The target is a bacterial transcription regulator PadR N-terminal domain-containing protein.

Target sequence: MKLLSRQEEMLLIAVWRLQHDAYGVKIRELLKELTGKEWAFGAIFTMLDRLVQKELLTSYLTDPTPERGGRSKRIYQLRKDGKQALIEIQQVQKSLWDGLEGLSLEKN

Starting nanobody, numbered sequentially along the chain: EVQLVESGGGVVQPGGSLRLSCVASRINFAGSIFAWYRQTPGNQRDWLATILDDGSTDYADSVKGRFTVSRDNAKNTVYLQMNSLRPEDTALYYCRDEITLYWGQGTLVTVSS

The predicted pose of the binder on its target:
Amino acid sequence: MKLLSRQEEMLLIAVWRLQHDAYGVKIRELLKELTGKEWAFGAIFTMLDRLVQKELLTSYLTDPTPERGGRSKRIYQLRKDGKQALIEIQQVQKSLWDGLEGLSLEKN
Amino acid sequence: EVQLVESGGGVVQPGGSLRLSCVASRINFAGSIFAWYRQTPGNQRDWLATILDDGSTDYADSVKGRFTVSRDNAKNTVYLQMNSLRPEDTALYYCRDEITLYWGQGTLVTVSS
Repeated sequence: MKLLSRQEEMLLIAVWRLQHDAYGVKIRELLKELTGKEWAFGAIFTMLDRLVQKELLTSYLTDPTPERGGRSKRIYQLRKDGKQALIEIQQVQKSLWDGLEGLSLEKN
Repeated sequence: EVQLVESGGGVVQPGGSLRLSCVASRINFAGSIFAWYRQTPGNQRDWLATILDDGSTDYADSVKGRFTVSRDNAKNTVYLQMNSLRPEDTALYYCRDEITLYWGQGTLVTVSS
């Protein structure tokens, strides 16, 4: 199992959910929607670089299209190892959270 | 190939100001996103500021309020205005195109009395 930070895990999830539209601005927007927190672009781009270096992500540039103002985007995608890491993390998280039934701020 | 060239570094006293420039070539400048980073010896490059294609900006907490990133699309240039400089701001400063991932060569800023 690869050691990932919680933020790296969320970033892999965001990339997966965005499919072919996973570029930096969109990733930041999704993470804000899901977590309710502002994410610094530097944190996002630095973690994306690290996840590509770890071979959990890959990226490519889109060709500009005249219909969209001729702009390129850098799209990120999960590699096989990135998908496997998320599956393993989810399985571990499920096991850890089993047995927390009845967790409450009130007294037991 | 994308080429980014930083300039404007130099030696300045604490409390002083500098303006860095990053001139980009061979790029759709108006459609790209740029960021400034800095690096001290033995450390990773630290993100400082980002400017989006629409002109909106974001800053690291360590420089917020002191540094301002801006762009001039007509000149294919990104700027970093650095005010209230401190000795800990001494570093090699880089710009990067966040779309193509090309780095500049860096410009040295030294803040010392």

All structures and effects described here are computed predictions, and none has been measured.

## Mutant 1

What happens when the nanobody's CDR3 receives R96F and L101V?

Result: Binding is predicted to diminish sharply. In the baseline, R96 forms a salt bridge with target D49, and L101 rests against target R74. Phenylalanine cannot pair charges and valine has less reach, but the mutant cannot be placed reliably, so neither can be singled out.

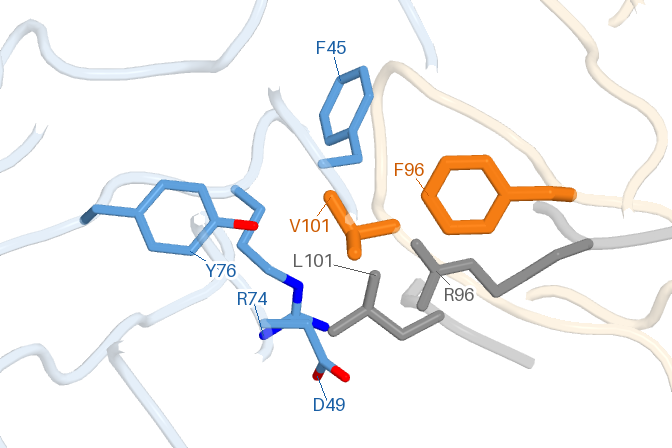
R96F and L101V near target F45, D49 and R74, with old side chains gray, new ones orange and target residues blue. Each close-up shows one of several predicted models, with close polar atoms joined by dashes; the discussion ignores those that don't recur across predictions.

## Mutant 2

How do the tyrosines D58Y, in CDR2, and L101Y fare?

Result: The pair is predicted to diminish binding greatly. D58 normally hydrogen-bonds to the backbone of target F41. Larger rings might crowd that site or target R74, though no dependable pose shows this.

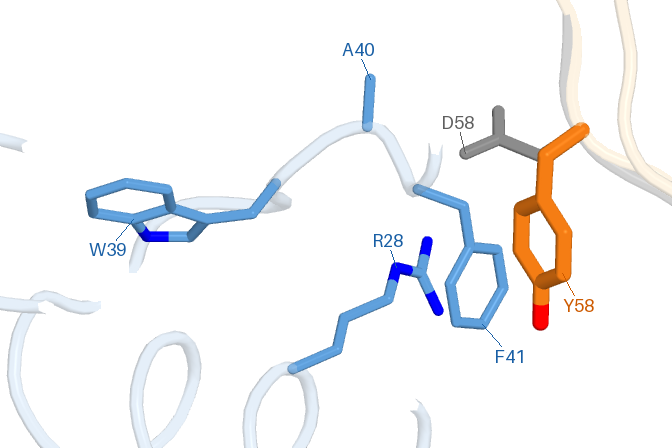
D58Y laid onto the baseline pose, near target R28, W39 and F41.

## Mutant 3

What do A30K in CDR1 and I99D in CDR3 do together?

Result: They are predicted to boost binding and become the baseline. Neither residue at position 30 holds a steady contact. D99 gives up isoleucine's contact with target S72, but retains the contact with target K73 and the backbone bond to target R74. Its side chain also hydrogen-bonds to R74's backbone, a possible source of the gain.

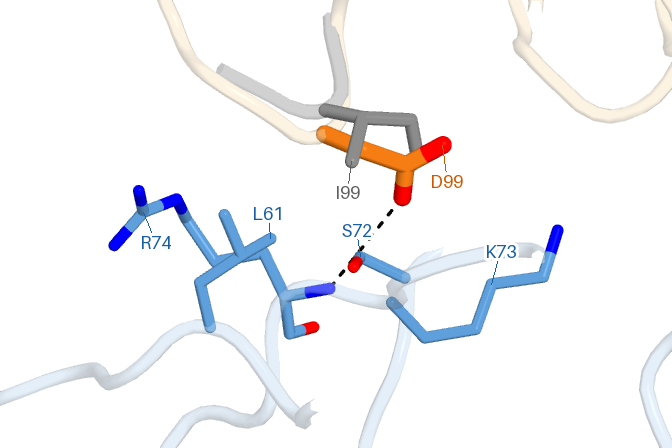
I99D beside target S72, K73 and R74.

## Mutant 4

What comes of N28Y and G31D in CDR1, with T50W and D58E in CDR2?

Result: These are predicted to diminish binding severely, leaving no trustworthy pose. In the baseline, N28 bonds to the backbone of target G69 and G70, G31 grazes target R71 and K73, and T50 and D58 flank target F41. Every replacement is larger, so crowding is plausible.

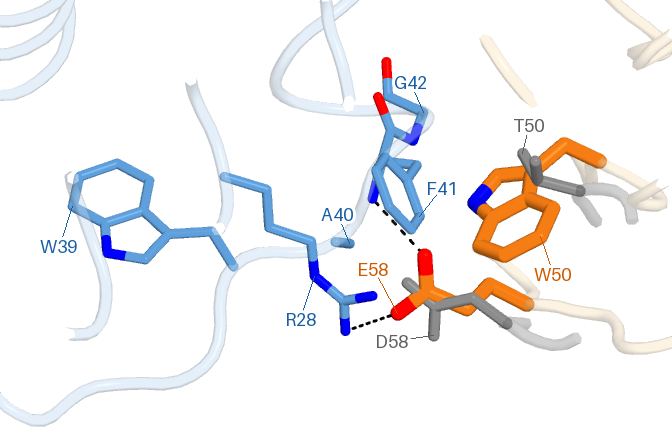
T50W and D58E around target A40, F41 and G42.

## Mutant 5

How does the baseline respond to I33L in CDR1, L52V in CDR2 and T100Q in CDR3?

Result: The trio is predicted to boost binding and is carried forward. Where I33 only brushed target V25, L33 settles against both V25 and F45, a good hydrophobic match. V52 preserves the contact with target F41. Q100 firms up a faint contact with target L61 and bonds through its backbone to target R74. The credit cannot be divided.

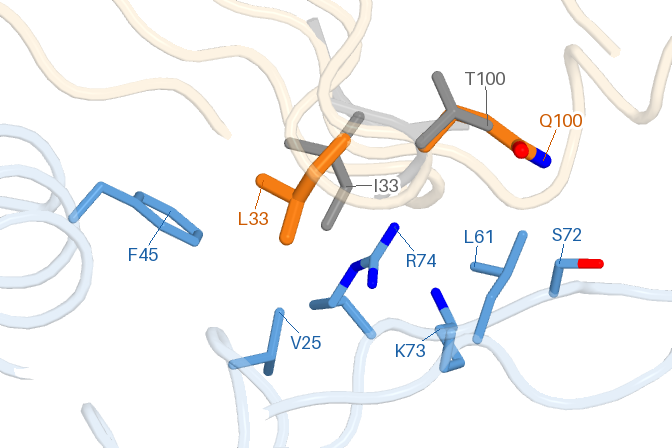
I33L and T100Q with target V25, F45, L61 and R74.

## Mutant 6

What is the effect of D99V alone?

Result: Predicted binding is essentially unchanged, and D99 stays. Valine loses the side-chain hydrogen bond but keeps the contact with target K73 and the backbone bond to target R74. The carboxylate therefore seems dispensable, which cautions against crediting it for mutant 3.

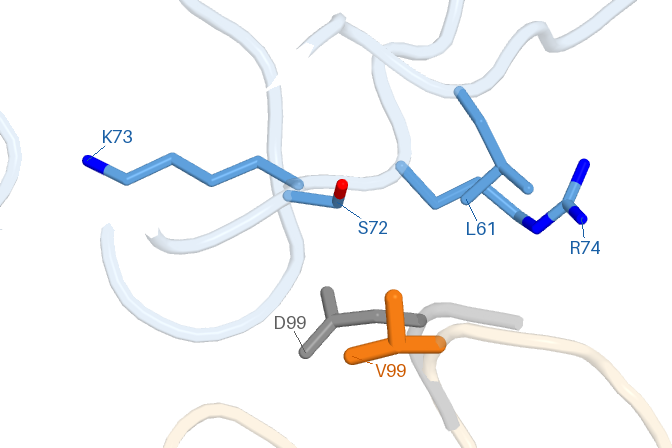
D99V beside target K73 and R74.

## Mutant 7

What follows from L33A, D99A and L101P?

Result: Together they are predicted to diminish binding steeply, and the pose becomes uncertain. The alanines remove side-chain surface that met target V25, F45 and K73. Proline replaces the leucine against target R74 and may also distort CDR3. Any of these could contribute.

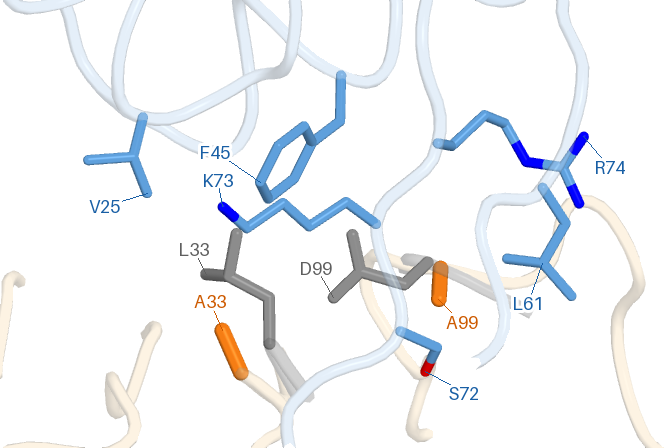
L33A and D99A near target V25, F45 and K73.

## Mutant 8

What about combining D58Y, R96Y and L101R?

Result: Predicted binding holds about level, so the baseline stands. Y96 has no steady contact, but R101 takes over the salt bridge to target D49 and hydrogen-bonds to target S59, although it lies against the like-charged target R74. Y58 trades its hydrogen bond for contact with target R28 while still touching F41.

Elsewhere, CDR1 gains backbone bonds to target R71 and S72, while the nanobody's V52 and Q100 lose their hold on target F41 and L61. Gains and losses may cancel, and D49 can apparently take its partner from another position.

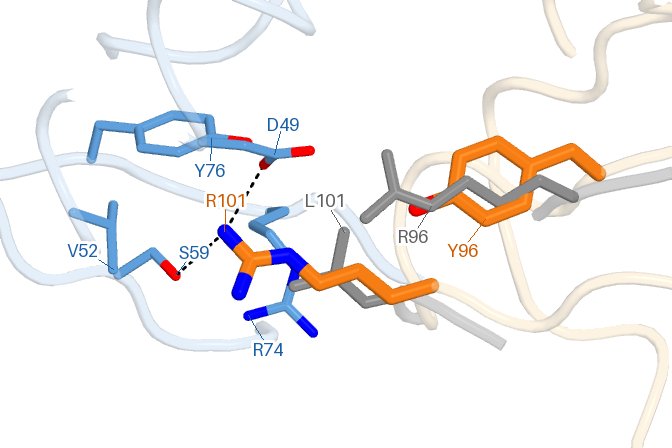
R96Y and L101R near target D49, S59 and R74.

## Mutant 9

How do V52D, R96S, D99S and Q100M affect the complex?

Result: This set is predicted to diminish binding drastically, with no credible placement. D52 puts a charge where valine met target F41, and S96 cannot form the salt bridge to target D49. Both look costly, but the changes beside target K73 and L61, at positions 99 and 100, may matter too.

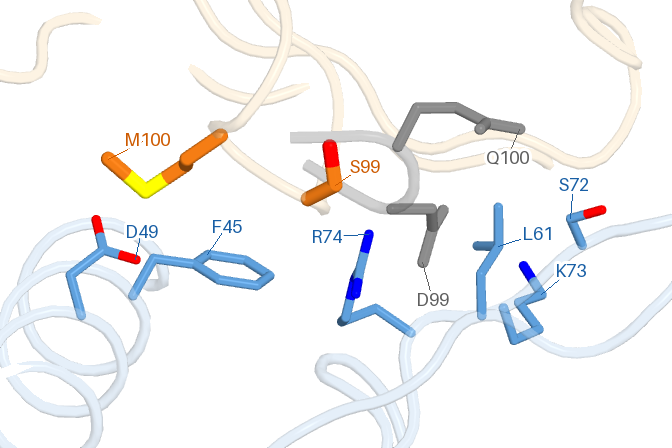
D99S and Q100M laid onto the baseline pose, near target L61, K73 and R74.

## Mutant 10

What does D99W do by itself?

Result: It is predicted to diminish binding. Tryptophan keeps the K73 contact and R74 backbone bond on the target, reaches its Y23 and F45, and bonds to its S72 backbone. However, aspartate's side-chain bond goes, and Q100 loses target L61. Since valine is tolerated, the ring's bulk may be displacing its neighbor.

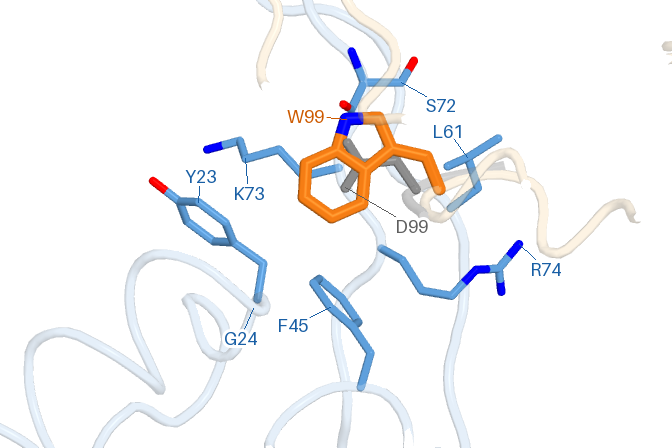
D99W among target Y23, F45, S72 and K73.

## Mutant 11

How does N28L in CDR1 compare with the baseline?

Result: This mutation is predicted to boost binding and joins the baseline. N28 by now only skims target G70, and leucine has no steady contact. Nearby, though, the nanobody's F29 gains a backbone bond to target R71, while K30 and S32 pair backbone to backbone with target S72. The benefit is probably indirect, through the loop's shape.

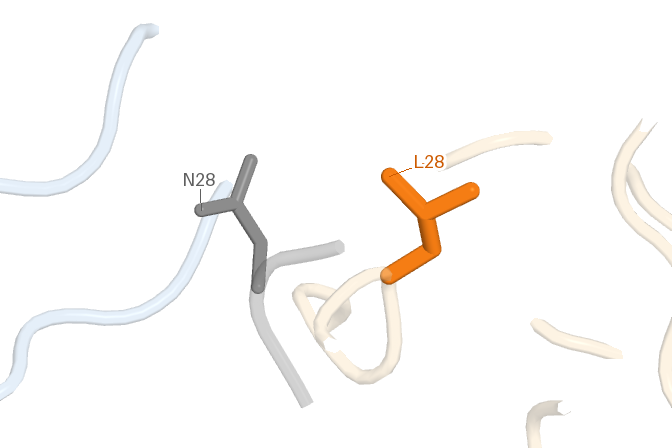
N28L with the old binder laid onto the new pose, and no target residue close enough to draw.

## Mutant 12

What happens with K30S and R96N?

Result: Binding is predicted to diminish heavily, and no reliable pose emerges. K30 holds target S72 through its backbone, which serine could also do. Suspicion thus leans toward neutral N96, which leaves target D49 without a positive partner.

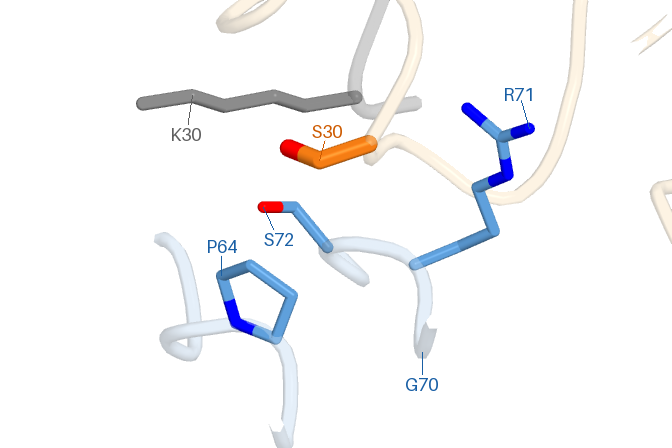
K30S laid onto the baseline pose, near target P64, R71 and S72.

## Mutant 13

What is the outcome of K30L and G31N with E98K in CDR3?

Result: The combination is predicted to diminish binding strongly, leaving the pose unresolved. Replacing flexible G31 may disturb the CDR1 stretch bonded to target S72. E98 lies against target F45, and lysine would reverse its charge near a basic target loop. The cause remains open.

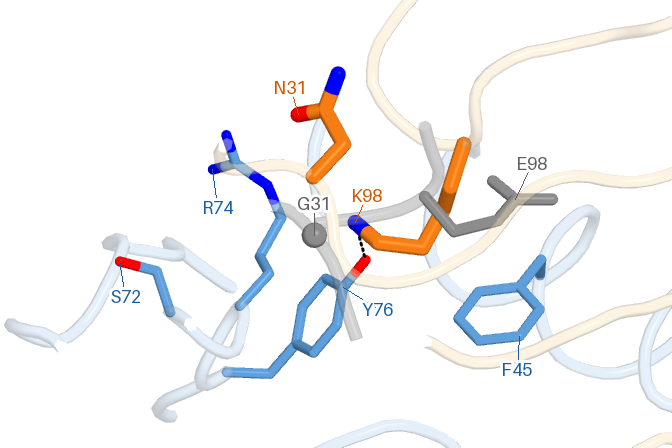
G31N and E98K with target F45, S72 and R74.

## Mutant 14

What does T50I do on its own?

Result: It is predicted to diminish binding greatly. Isoleucine keeps target F41 and adds F45, while the nanobody's G31 and D53 gain a backbone bond and a salt bridge to target R71. Yet framework W47 loses target A40 and F41, and S32 loses its backbone pairing with target S72. The slightly larger side chain seems to shift the whole fit.

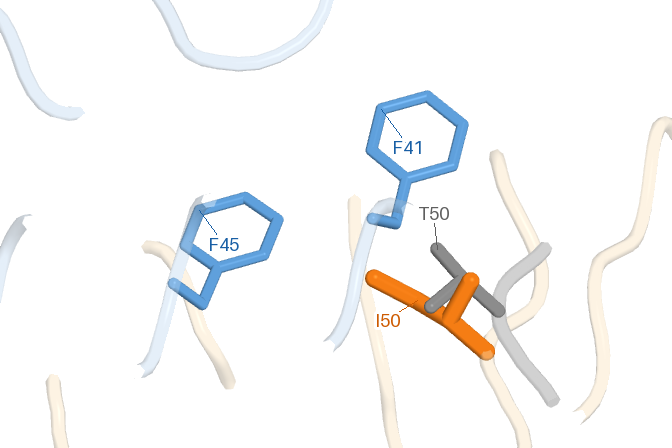
T50I beside target F41 and F45.

## Mutant 15

How do K30F, L33I, D58Q and Q100Y perform together?

Result: They are predicted to boost binding and form the new baseline. F30 keeps the backbone pairing with target S72 and adds contact with target P64, whose ring suits an aromatic partner. I33 retains target V25 and F45. Q58 gives up the salt bridge D58 has by now formed with target R28, but bonds to the backbones of target W39 and F41 and touches A40 and F41. Y100 keeps target L61 and both touches and hydrogen-bonds to S72. No mutation's share is isolated.

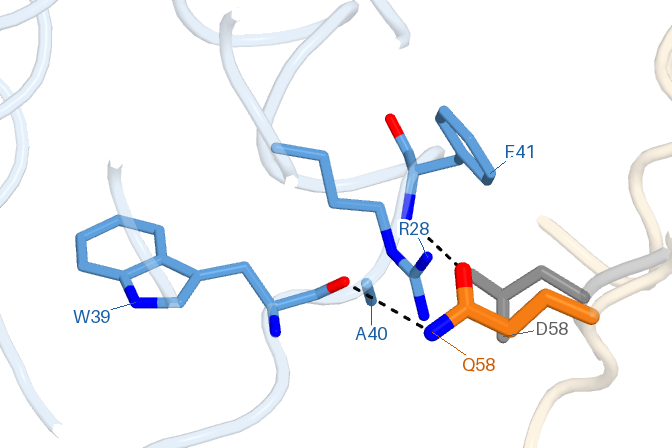
D58Q near target R28, W39, A40 and F41.

## Mutant 16

What results from F30A, I33V, Q58D and R96S?

Result: These are predicted to diminish binding sharply, with no convincing pose. Smaller side chains would offer less to target P64, V25 and F45, and D49 loses its arginine. Aspartate at 58 served earlier baselines, so it is unlikely to explain the drop alone.

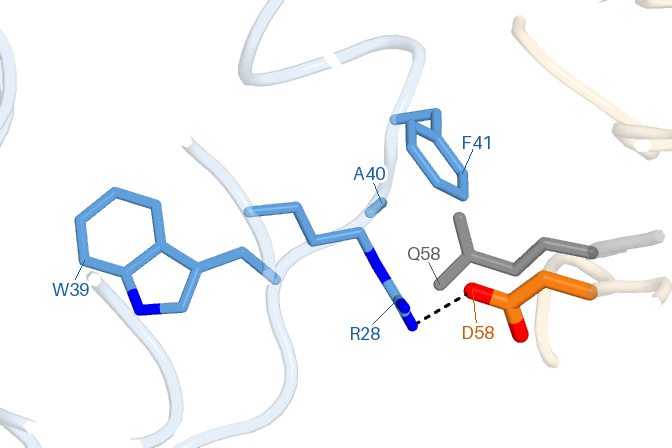
Q58D near target R28, W39 and F41.

## Mutant 17

What do R96Y and E98D do as a pair?

Result: They are predicted to diminish binding severely, and the placement is uncertain. Unlike in mutant 8, Y96 has no R101 to cover target D49. The shorter D98 may also reach target F45 less well.

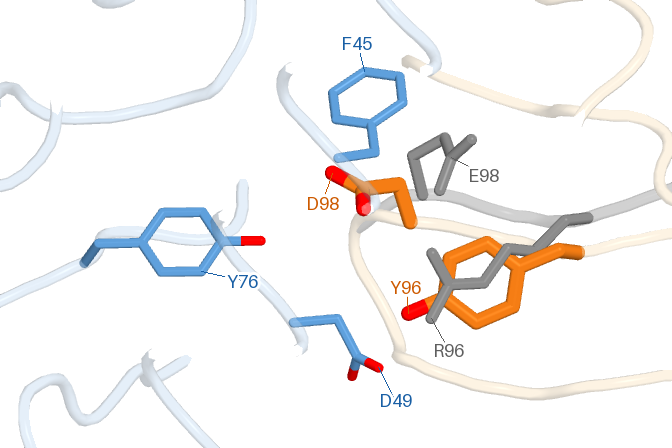
R96Y and E98D near target F45, D49 and Y76.

## What the predictions favor

Mutant 15 is the best design overall, with a confidently modelled interface and a large predicted boost in binding over the start. Its net mutations are N28L, A30F, L52V, D58Q, I99D and T100Y.

Final nanobody: EVQLVESGGGVVQPGGSLRLSCVASRILFFGSIFAWYRQTPGNQRDWLATIVDDGSTQYADSVKGRFTVSRDNAKNTVYLQMNSLRPEDTALYYCRDEDYLYWGQGTLVTVSS

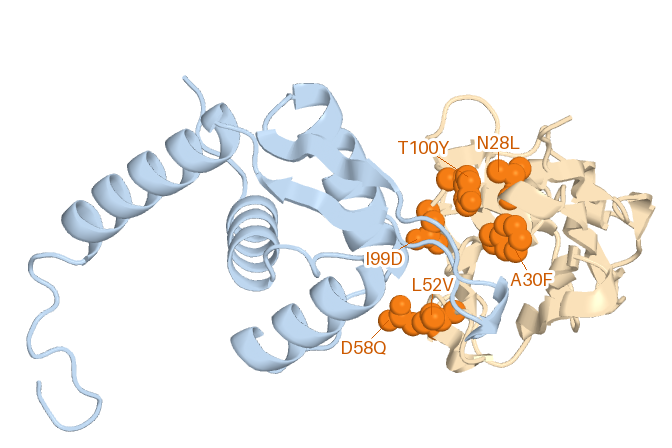
The final complex, with the target pale blue, the nanobody pale orange and side chains that differ from the start as orange spheres.

On the target's helical face, the predictions favor closely fitted side chains around V25, F41 and F45. The nanobody supplies W47, a small threonine at 50, isoleucine or leucine at 33, valine at 52 and E98, with Q58 bonding to the adjacent target backbone.

Target D49 appears to want a positive partner. Every mutant that replaces R96 carries other mutations too, but the only one that holds its predicted binding supplies an arginine at 101.

Target residues 71 to 74 favor hydrogen bonds from the backbone of CDR1 and position 99, with leucine at 28 seemingly helping CDR1 into place. Aspartate or valine suits position 99. The best design also sets aromatic rings at 30 and 100 against target P64 and L61, and keeps L101 against target R74.

The predictions argue against leaving target D49 unpaired, enlarging position 50 or placing tryptophan at 99. In the last two cases, new contacts come at the cost of established ones.